# Shaping a nanobody against a TubC docking domain protein

The starting design is a 116-residue nanobody (VHH), modelled against strands and neighbouring loops of a TubC N-terminal docking domain-containing protein from Bacillaceae. All structures and binding effects here are computed; none is measured.

Target sequence: MINNLLDQLVHNNIQLIISDNQKLKLLYQKNNVTDELKNQITKNKLKIMQRLLENKQARSVGFNIYGSGDLYEYRYGFGSYLYIERSANDLVTAWRANYPKGGDKPYKLKIIRKNSSFEKAFKEAKGFIDWLNKKNGKRY

Starting design: QLQLVESGGGLVQAGGSLRLSCTASGSASAMGWFRQGPGKEREFVAVIYWISGSTAYVDSVKGRFTISRDNAKNTLYLQMNSLKSEDTAVYYCAANVVPSRPFSYWGKGTRVTVSS

The two are predicted to dock like this:
């Protein structure tokens, strides 16, 4: 699972970018990248690129992203949240929840997509956001 | 405030089995087990995600430990089989209410001692 690798990159201030030719590039200070870390990045190149693209997509529609893609959070109202949560097997689950003022237990919870690819879950989550924006004339 | 209370720790011979329990006072989004061996830092053992039902384990316990949950009892379990001396630790139940990292709620722990 690449979450530990991505966490190491963030901890060491190593940036990864995808070029226009879909190549993975490292931006780092000289002494922050070991040969072991370089090898792990190379071994996981495709998974890392996929995660970076998923995170870019989510960020573009207004999700907050935690743990390099462990959790995506979109607030659509007071106490109202849309989540995409990644499990250790790299499947994701999308749901929305409404919380009362000061409460920690949701009074409404709706599963949008369970144990799915990011592509399918994100498409449905974005569909909900798009529906909200059309209905309300703005994002909130 | 979410309260977590562990139980089920004890002394067991290597190769044996033990089941830990953790009772939660309310709902959580993810619950898991961490452990701290003598002179070591606390380490992740296993997690179960409430909504998806997905689980994850540290490599050293895969195939030997099983995390599960009884939603009706608000109880988290860790079934530990084929125990080894290196599994000796205080085991902590942990949880979060909103899906986030790191875990925000912790129990006081239950001791597991594996004798050779």
């Amino acid at each position: 699972m690449i979450n530990n690798l991505l966490d190491q990159l963030v901890h060491n201030n190593i940036q990864l970018i995808i070029s226009d030719n879909q190549k993975l590039k490292l931006l780092y200070q000289k002494n922050n990248v070991t040969d072991e870390l370089k090898n792990q990045i190379t071994k996981n190149k495709l998974k890392i690129m996929q995660r970076l693209l998923e995170n870019k997509q989510a960020r573009s529609v207004g999700f907050n992203i935690y743990g390099s893609g462990d959790l995506y959070e979109y607030r659509y109202g007071f106490g109202s949240y849309l989540y995409i949560e990644r499990s250790a097997n790299d499947l994701v689950t999308a749901w929305r929840a409404n919380y009362p003022k000061g409460g920690d237990k949701p009074y409404k919870l709706k599963i949008i997509r369970k144990n799915s690819s990011f592509e399918k879950a994100f498409k449905e989550a974005k569909g909900f956001i798009d529906w909200l924006n059309k209905k309300n004339g703005k994002r909130y | 405030q979410l309260q977590l209370v562990e139980s089920g720790g004890g002394l067991v011979q290597a190769g044996g089995s033990l089941r830990l329990s953790c009772t939660a006072s309310g709902s959580a989004s993810a619950m898991g087990w961490f452990r701290q061996g003598p002179g070591k830092e606390r380490e992740f053992v296993a997690v179960i995600y409430w909504i998806s039902g997905s689980t994850a384990y540290v490599d050293s316990v895969k195939g030997r430990f099983t995390i599960s949950r009884d939603n009706a009892k608000n109880t988290l379990y860790l079934q530990m089989n084929s125990l080894k001396s290196e599994d000796t630790a205080v085991y902590y139940c942990a949880a979060n209410v909103v899906p986030s990292r790191p875990f925000s709620y912790w129990g006081k722990g239950t001791r597991v001692t594996v004798s050779s």

Numbering runs sequentially along each chain and follows no antibody scheme. The binder's Ile51 rests on a hydrophobic patch of target Trp95, Leu109 and Ile111, while its Pro99 sits against target Leu71, Tyr83 and Trp95. Binder Tyr49 lies on target Glu85 and Ser87, and binder Ser52 and Ser54 hydrogen-bond to target Asn115. Binder Val97 touches target Asp104, and binder Arg101 forms a salt bridge with target Asp70.

Each design adds mutations to the template, meaning the best binder so far.

## Design 1

Problem: Would Ile51 to Val with Ser100 to Asn strengthen the binder's predicted grip?

Solution: No, the predicted grip weakens, and no reliable pose emerges. Valine may be too short to cover target Trp95, Leu109 and Ile111 as isoleucine does. Binder Ser100 only grazes target Leu71, but its replacement could also contribute.

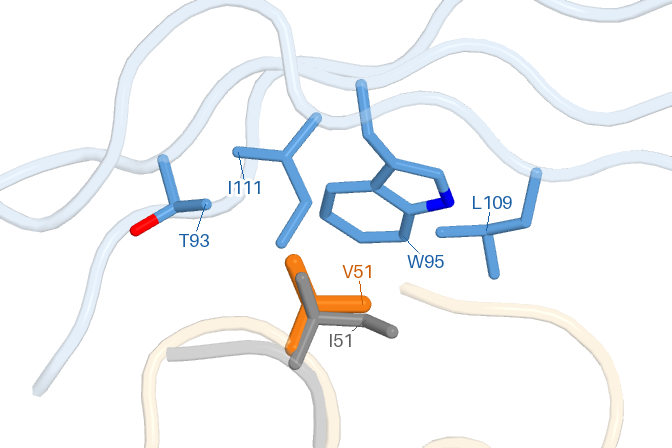
Ile51 to Val is overlaid on the template's pose near target Trp95, Leu109 and Ile111, with the old side chain gray, the new orange and target residues blue. Here and below, any dashes link polar atoms that lie close in one sampled model; the discussion ignores those that don't recur across predictions.

## Design 2

Problem: How would Ser52 to Thr with Pro99 to Thr change engagement with the target?

Solution: Modelled engagement weakens, and the binder's placement becomes uncertain. Threonine adds a methyl where Ser52 meets target Thr93, and replaces proline's rigid ring beside target Leu71, Tyr83 and Trp95. Either change could disturb the fit.

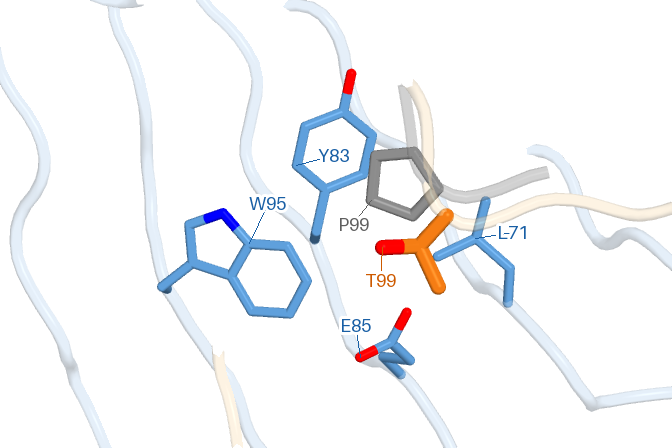
Pro99 to Thr is overlaid near target Leu71, Tyr83 and Trp95.

## Design 3

Problem: Does the design with Tyr49 to Ser and Pro99 to Ser bind more tightly than the template?

Solution: No; predicted binding is weaker, with no dependable pose. Two small polar side chains probably cannot replace tyrosine's packing on target Glu85 and Ser87 and proline's nonpolar contacts.

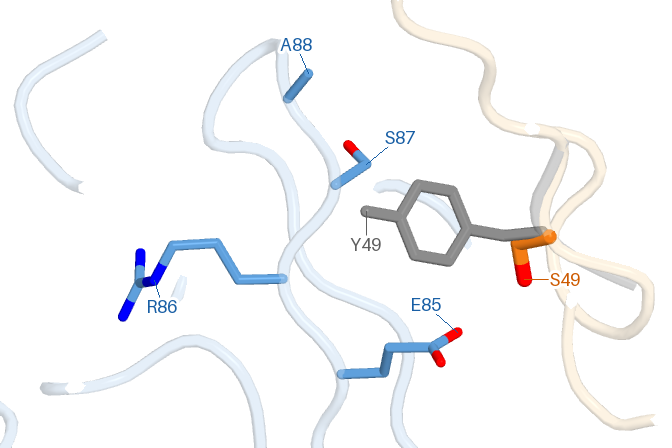
Tyr49 to Ser is overlaid near target Glu85 and Ser87.

## Design 4

Problem: With Pro99 to Met and Ser100 to Trp, would the binder lose grip?

Solution: Yes, its grip is expected to loosen, and its position is unresolved. Both side chains offer more hydrophobic surface, but the space around target Leu71 may not accept their bulk, or the binder's loop may need proline's stiffness.

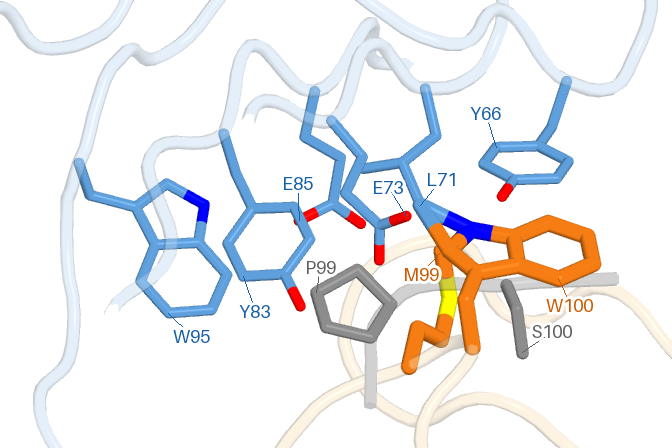
Pro99 to Met and Ser100 to Trp appear with target Tyr66, Leu71, Tyr83 and Trp95.

## Design 5

Problem: Does Asn96 to Arg with Val97 to Arg hurt or help binding?

Solution: It helps predicted binding, and this design becomes the template. Binder Asn96 has no steady partner, whereas Arg96 forms a salt bridge with target Glu85. Binder Arg97 keeps valine's packing on target Asp104 and extends it to Lys105.

Positive charge plausibly suits the two acidic residues. The gain comes although Arg97 lies near that lysine's like charge and binder Ser54 loses its hydrogen bond to target Asn115.

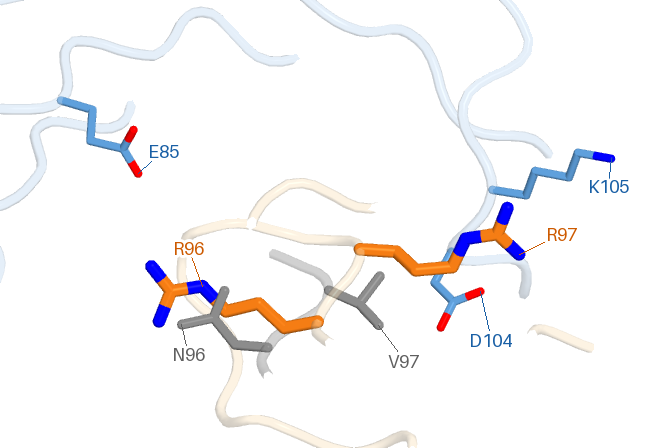
Asn96 to Arg and Val97 to Arg appear with target Glu85, Asp104 and Lys105.

## Design 6

Problem: Would Ser52 to Thr with Val98 to Gly strengthen the grip?

Solution: No, the predicted grip weakens greatly, leaving no trustworthy pose. Glycine removes the side chain resting on target Tyr99 and Asp104 and may slacken the loop. Threonine could also disturb the backbone hydrogen bond between binder Ser52 and target Asn115.

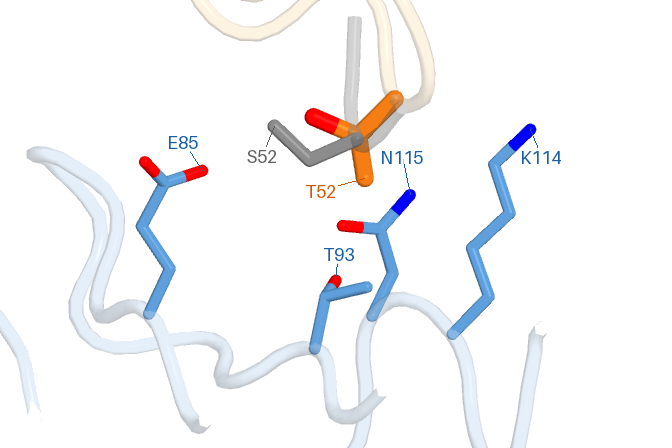
Ser52 to Thr is overlaid near target Thr93 and Asn115.

## Design 7

Problem: How would Ser52 to Thr with Arg97 to Tyr change engagement?

Solution: Computed engagement weakens. Binder Tyr97 keeps arginine's packing on target Asp104 and Lys105, adds Pro106, and gains a backbone hydrogen bond to target Tyr99. However, binder Thr52 touches target Thr93 and lacks serine's backbone bond to target Asn115, a loss that may outweigh those additions.

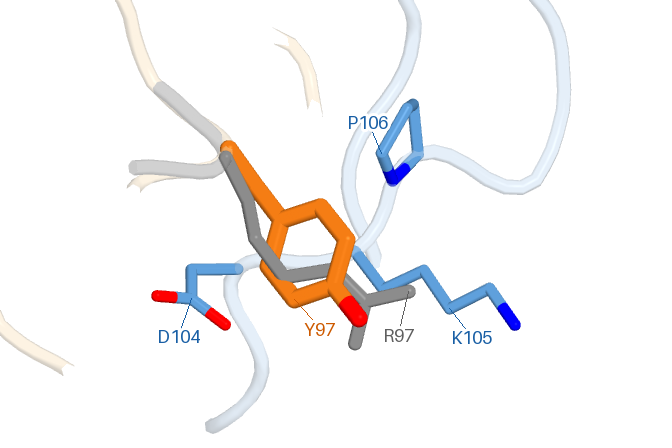
Arg97 to Tyr appears with target Asp104, Lys105 and Pro106.

## Design 8

Problem: Does the design with Ile51 to Leu and Arg97 to Tyr bind more tightly than the template?

Solution: Yes, it is predicted to bind far more tightly, and it becomes the template. Binder Leu51 keeps isoleucine's hydrophobic partners and backbone hydrogen bond to target Lys114. Binder Tyr97 again lies along target Asp104, Lys105 and Pro106 and bonds to target Tyr99, without arginine's repulsive charge. Elsewhere, binder Ser54 gains a hydrogen bond to the backbone of target Ala88, while binder Arg96 loses its salt bridge.

Design 7 also carries Tyr97, so the difference between them presumably reflects leucine fitting better, Ser52 being kept, or both.

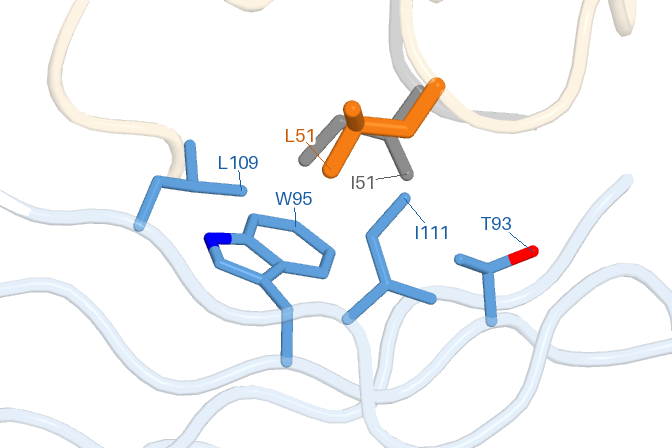
Ile51 to Leu appears with target Trp95, Leu109 and Ile111.

## Design 9

Problem: With Tyr97 to Arg and Pro99 to Ser, would the binder lose grip?

Solution: Yes, the modelled grip loosens sharply, and no clear pose remains. Arginine probably restores repulsion near target Lys105, while serine gives up the ring that meets target Leu71, Tyr83 and Trp95.

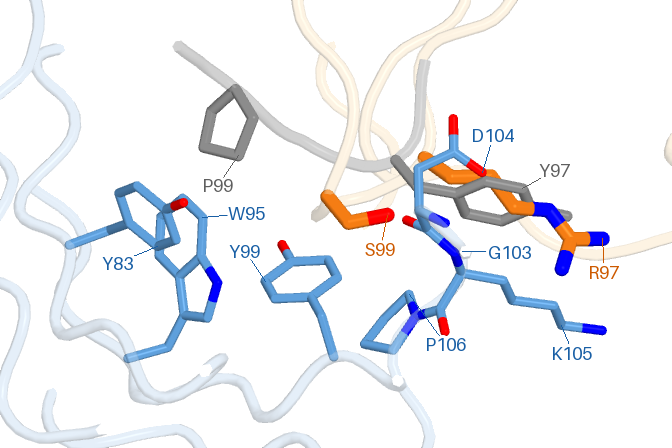
Tyr97 to Arg and Pro99 to Ser are overlaid near target Tyr83, Trp95 and Lys105.

## Design 10

Problem: Does Tyr97 to Ser with Ser104 to Leu hurt or help binding?

Solution: It hurts predicted binding badly, and the binder cannot be placed reliably. Binder Ser104 only brushes target Asp104, so losing tyrosine's broad contact with the target loop seems the likelier cause, though neither mutation is tested alone.

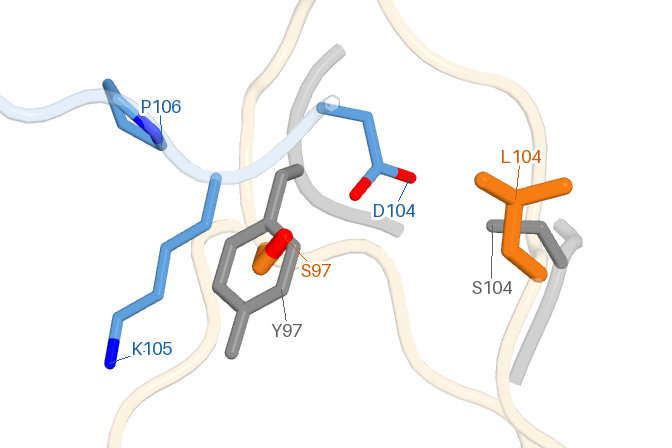
Tyr97 to Ser and Ser104 to Leu are overlaid near target Asp104, Lys105 and Pro106.

## Design 11

Problem: Would Tyr49 to His with Leu51 to Tyr strengthen the grip?

Solution: No, the computed grip is much weaker. Binder His49 still touches target Glu85, and binder Tyr51 still covers the hydrophobic patch, but its backbone hydrogen bond to target Lys114 is gone. The larger ring may push the backbone out of reach.

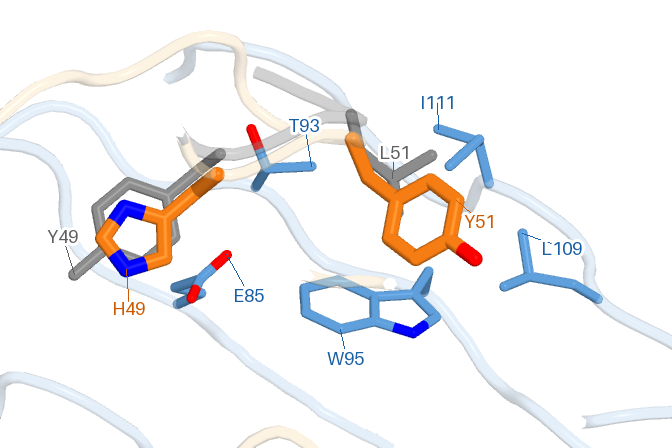
Tyr49 to His and Leu51 to Tyr appear with target Glu85, Trp95, Leu109 and Ile111.

## Design 12

Problem: How would Leu51 to Trp with Pro99 to Phe change engagement?

Solution: Predicted engagement falls steeply, without a credible pose. Both original residues lean on target Trp95, so two large aromatics may crowd a surface that compact side chains already fill.

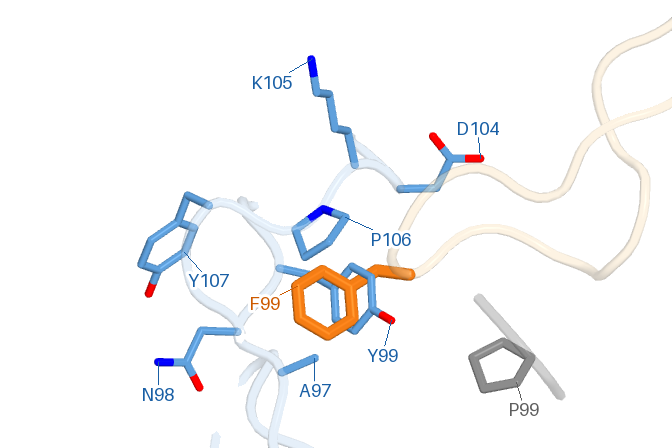
Pro99 to Phe is overlaid with target Tyr99, Asp104 and Pro106 in view.

## Design 13

Problem: Does the design with Pro99 to Ile and Ser100 to Lys bind more tightly than the template?

Solution: No; modelled binding is far weaker and the pose uncertain. In this template, Ser100 touches target Tyr66 and hydrogen-bonds to target Glu73. Lysine complements that acid's charge but may be too long, and isoleucine cannot constrain the backbone as proline does.

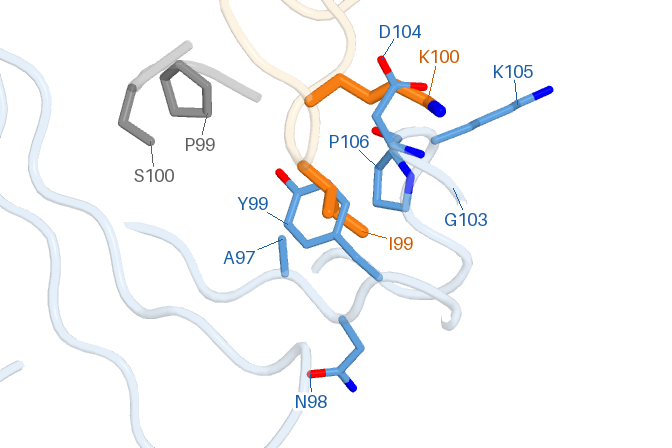
Pro99 to Ile and Ser100 to Lys are overlaid with target Tyr99, Asp104 and Lys105 in view.

## Design 14

Problem: With Val98 to Asn and Tyr105 to His, would the binder lose grip?

Solution: Yes, the predicted grip loosens greatly, and the binder shifts. Its Asn98 keeps valine's contact with target Tyr99 and hydrogen-bonds to target Tyr83, but leaves target Asp104. Binder His105 scarcely reaches that aspartate, which Tyr105 both touches and hydrogen-bonds to. Releasing it at two points may explain the drop.

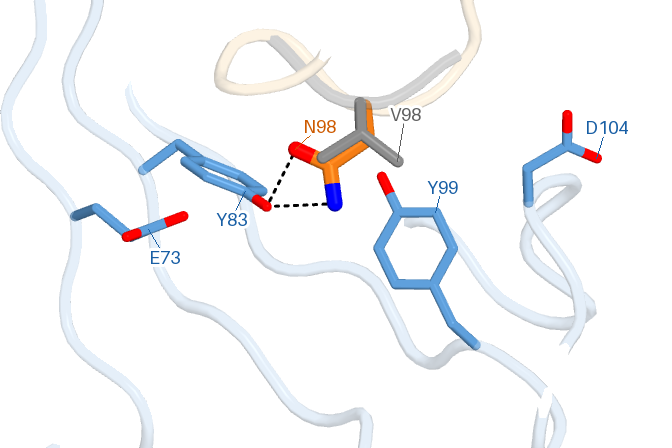
Val98 to Asn appears with target Tyr83, Tyr99 and Asp104.

## Design 15

Problem: Does Tyr97 to Arg with Ser100 to Pro hurt or help binding?

Solution: It hurts computed binding severely, and no convincing pose results. Arginine removes the ring lying along the target loop. Proline lacks serine's ability to donate a hydrogen bond to target Glu73 and may distort the binder's loop.

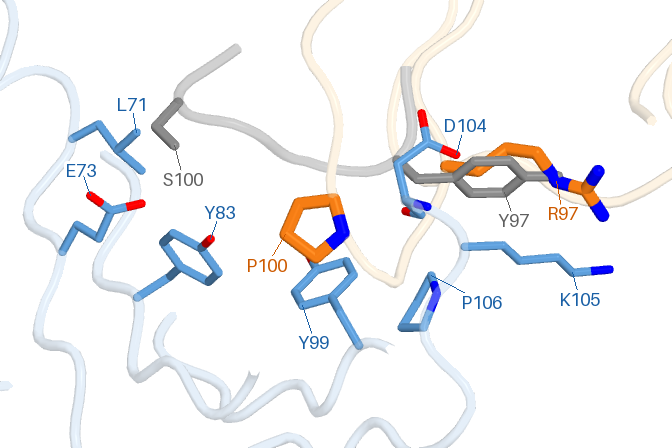
Tyr97 to Arg and Ser100 to Pro are overlaid near target Glu73, Asp104 and Lys105.

## Design 16

Problem: Would Leu51 to Lys with Tyr105 to Glu strengthen the grip?

Solution: No, the expected grip is far weaker, with placement unresolved. In the template's pose, lysine would bring charge onto the hydrophobic patch, and glutamate would face the like charge of target Asp104 where tyrosine makes a hydrogen bond. Both are plausible penalties.

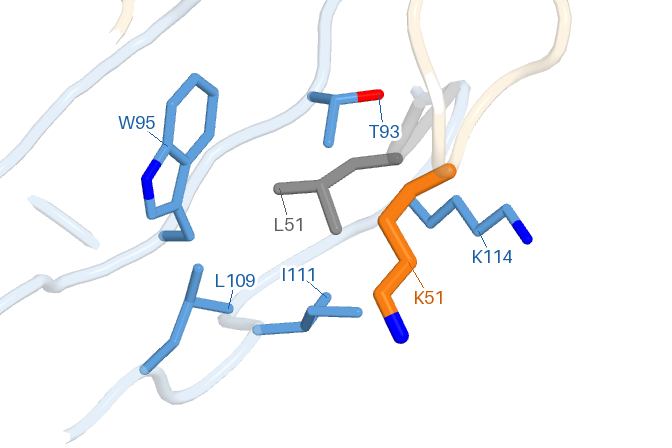
Leu51 to Lys is overlaid near target Trp95, Leu109 and Ile111.

## The final design

Design 8 is the best overall, carrying Ile51 to Leu, Asn96 to Arg and Val97 to Tyr relative to the start. Its predicted binding is far better than the starting design's, and its interface is modelled with moderate confidence.

Final sequence: QLQLVESGGGLVQAGGSLRLSCTASGSASAMGWFRQGPGKEREFVAVIYWLSGSTAYVDSVKGRFTISRDNAKNTLYLQMNSLKSEDTAVYYCAARYVPSRPFSYWGKGTRVTVSS

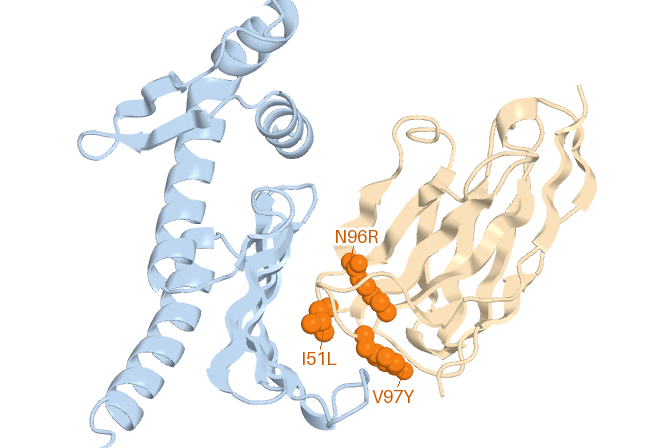
The final complex shows the target in pale blue and the binder in pale orange, with side chains that differ from the start as orange spheres.

## What this target wants

Because mutations come in pairs, preferences at single positions are inferences. The predictions favor compact nonpolar residues around target Trp95: leucine at binder position 51 and proline at 99. Along the target's loops, they favor tyrosine at binder position 97, valine at 98 and a hydrogen-bonding tyrosine at 105, all meeting target Asp104.

Small serines at binder positions 52, 54 and 100 make hydrogen bonds with target Asn115, Ala88 and Glu73, respectively, while binder Tyr49 covers target Glu85. Binder Arg96 is retained, but its value is uncertain without its salt bridge.

On the binder, the predictions argue against aromatic bulk or charge at 51, threonine at 52, replacing Pro99 or Ser100, and giving up the contacts around target Asp104.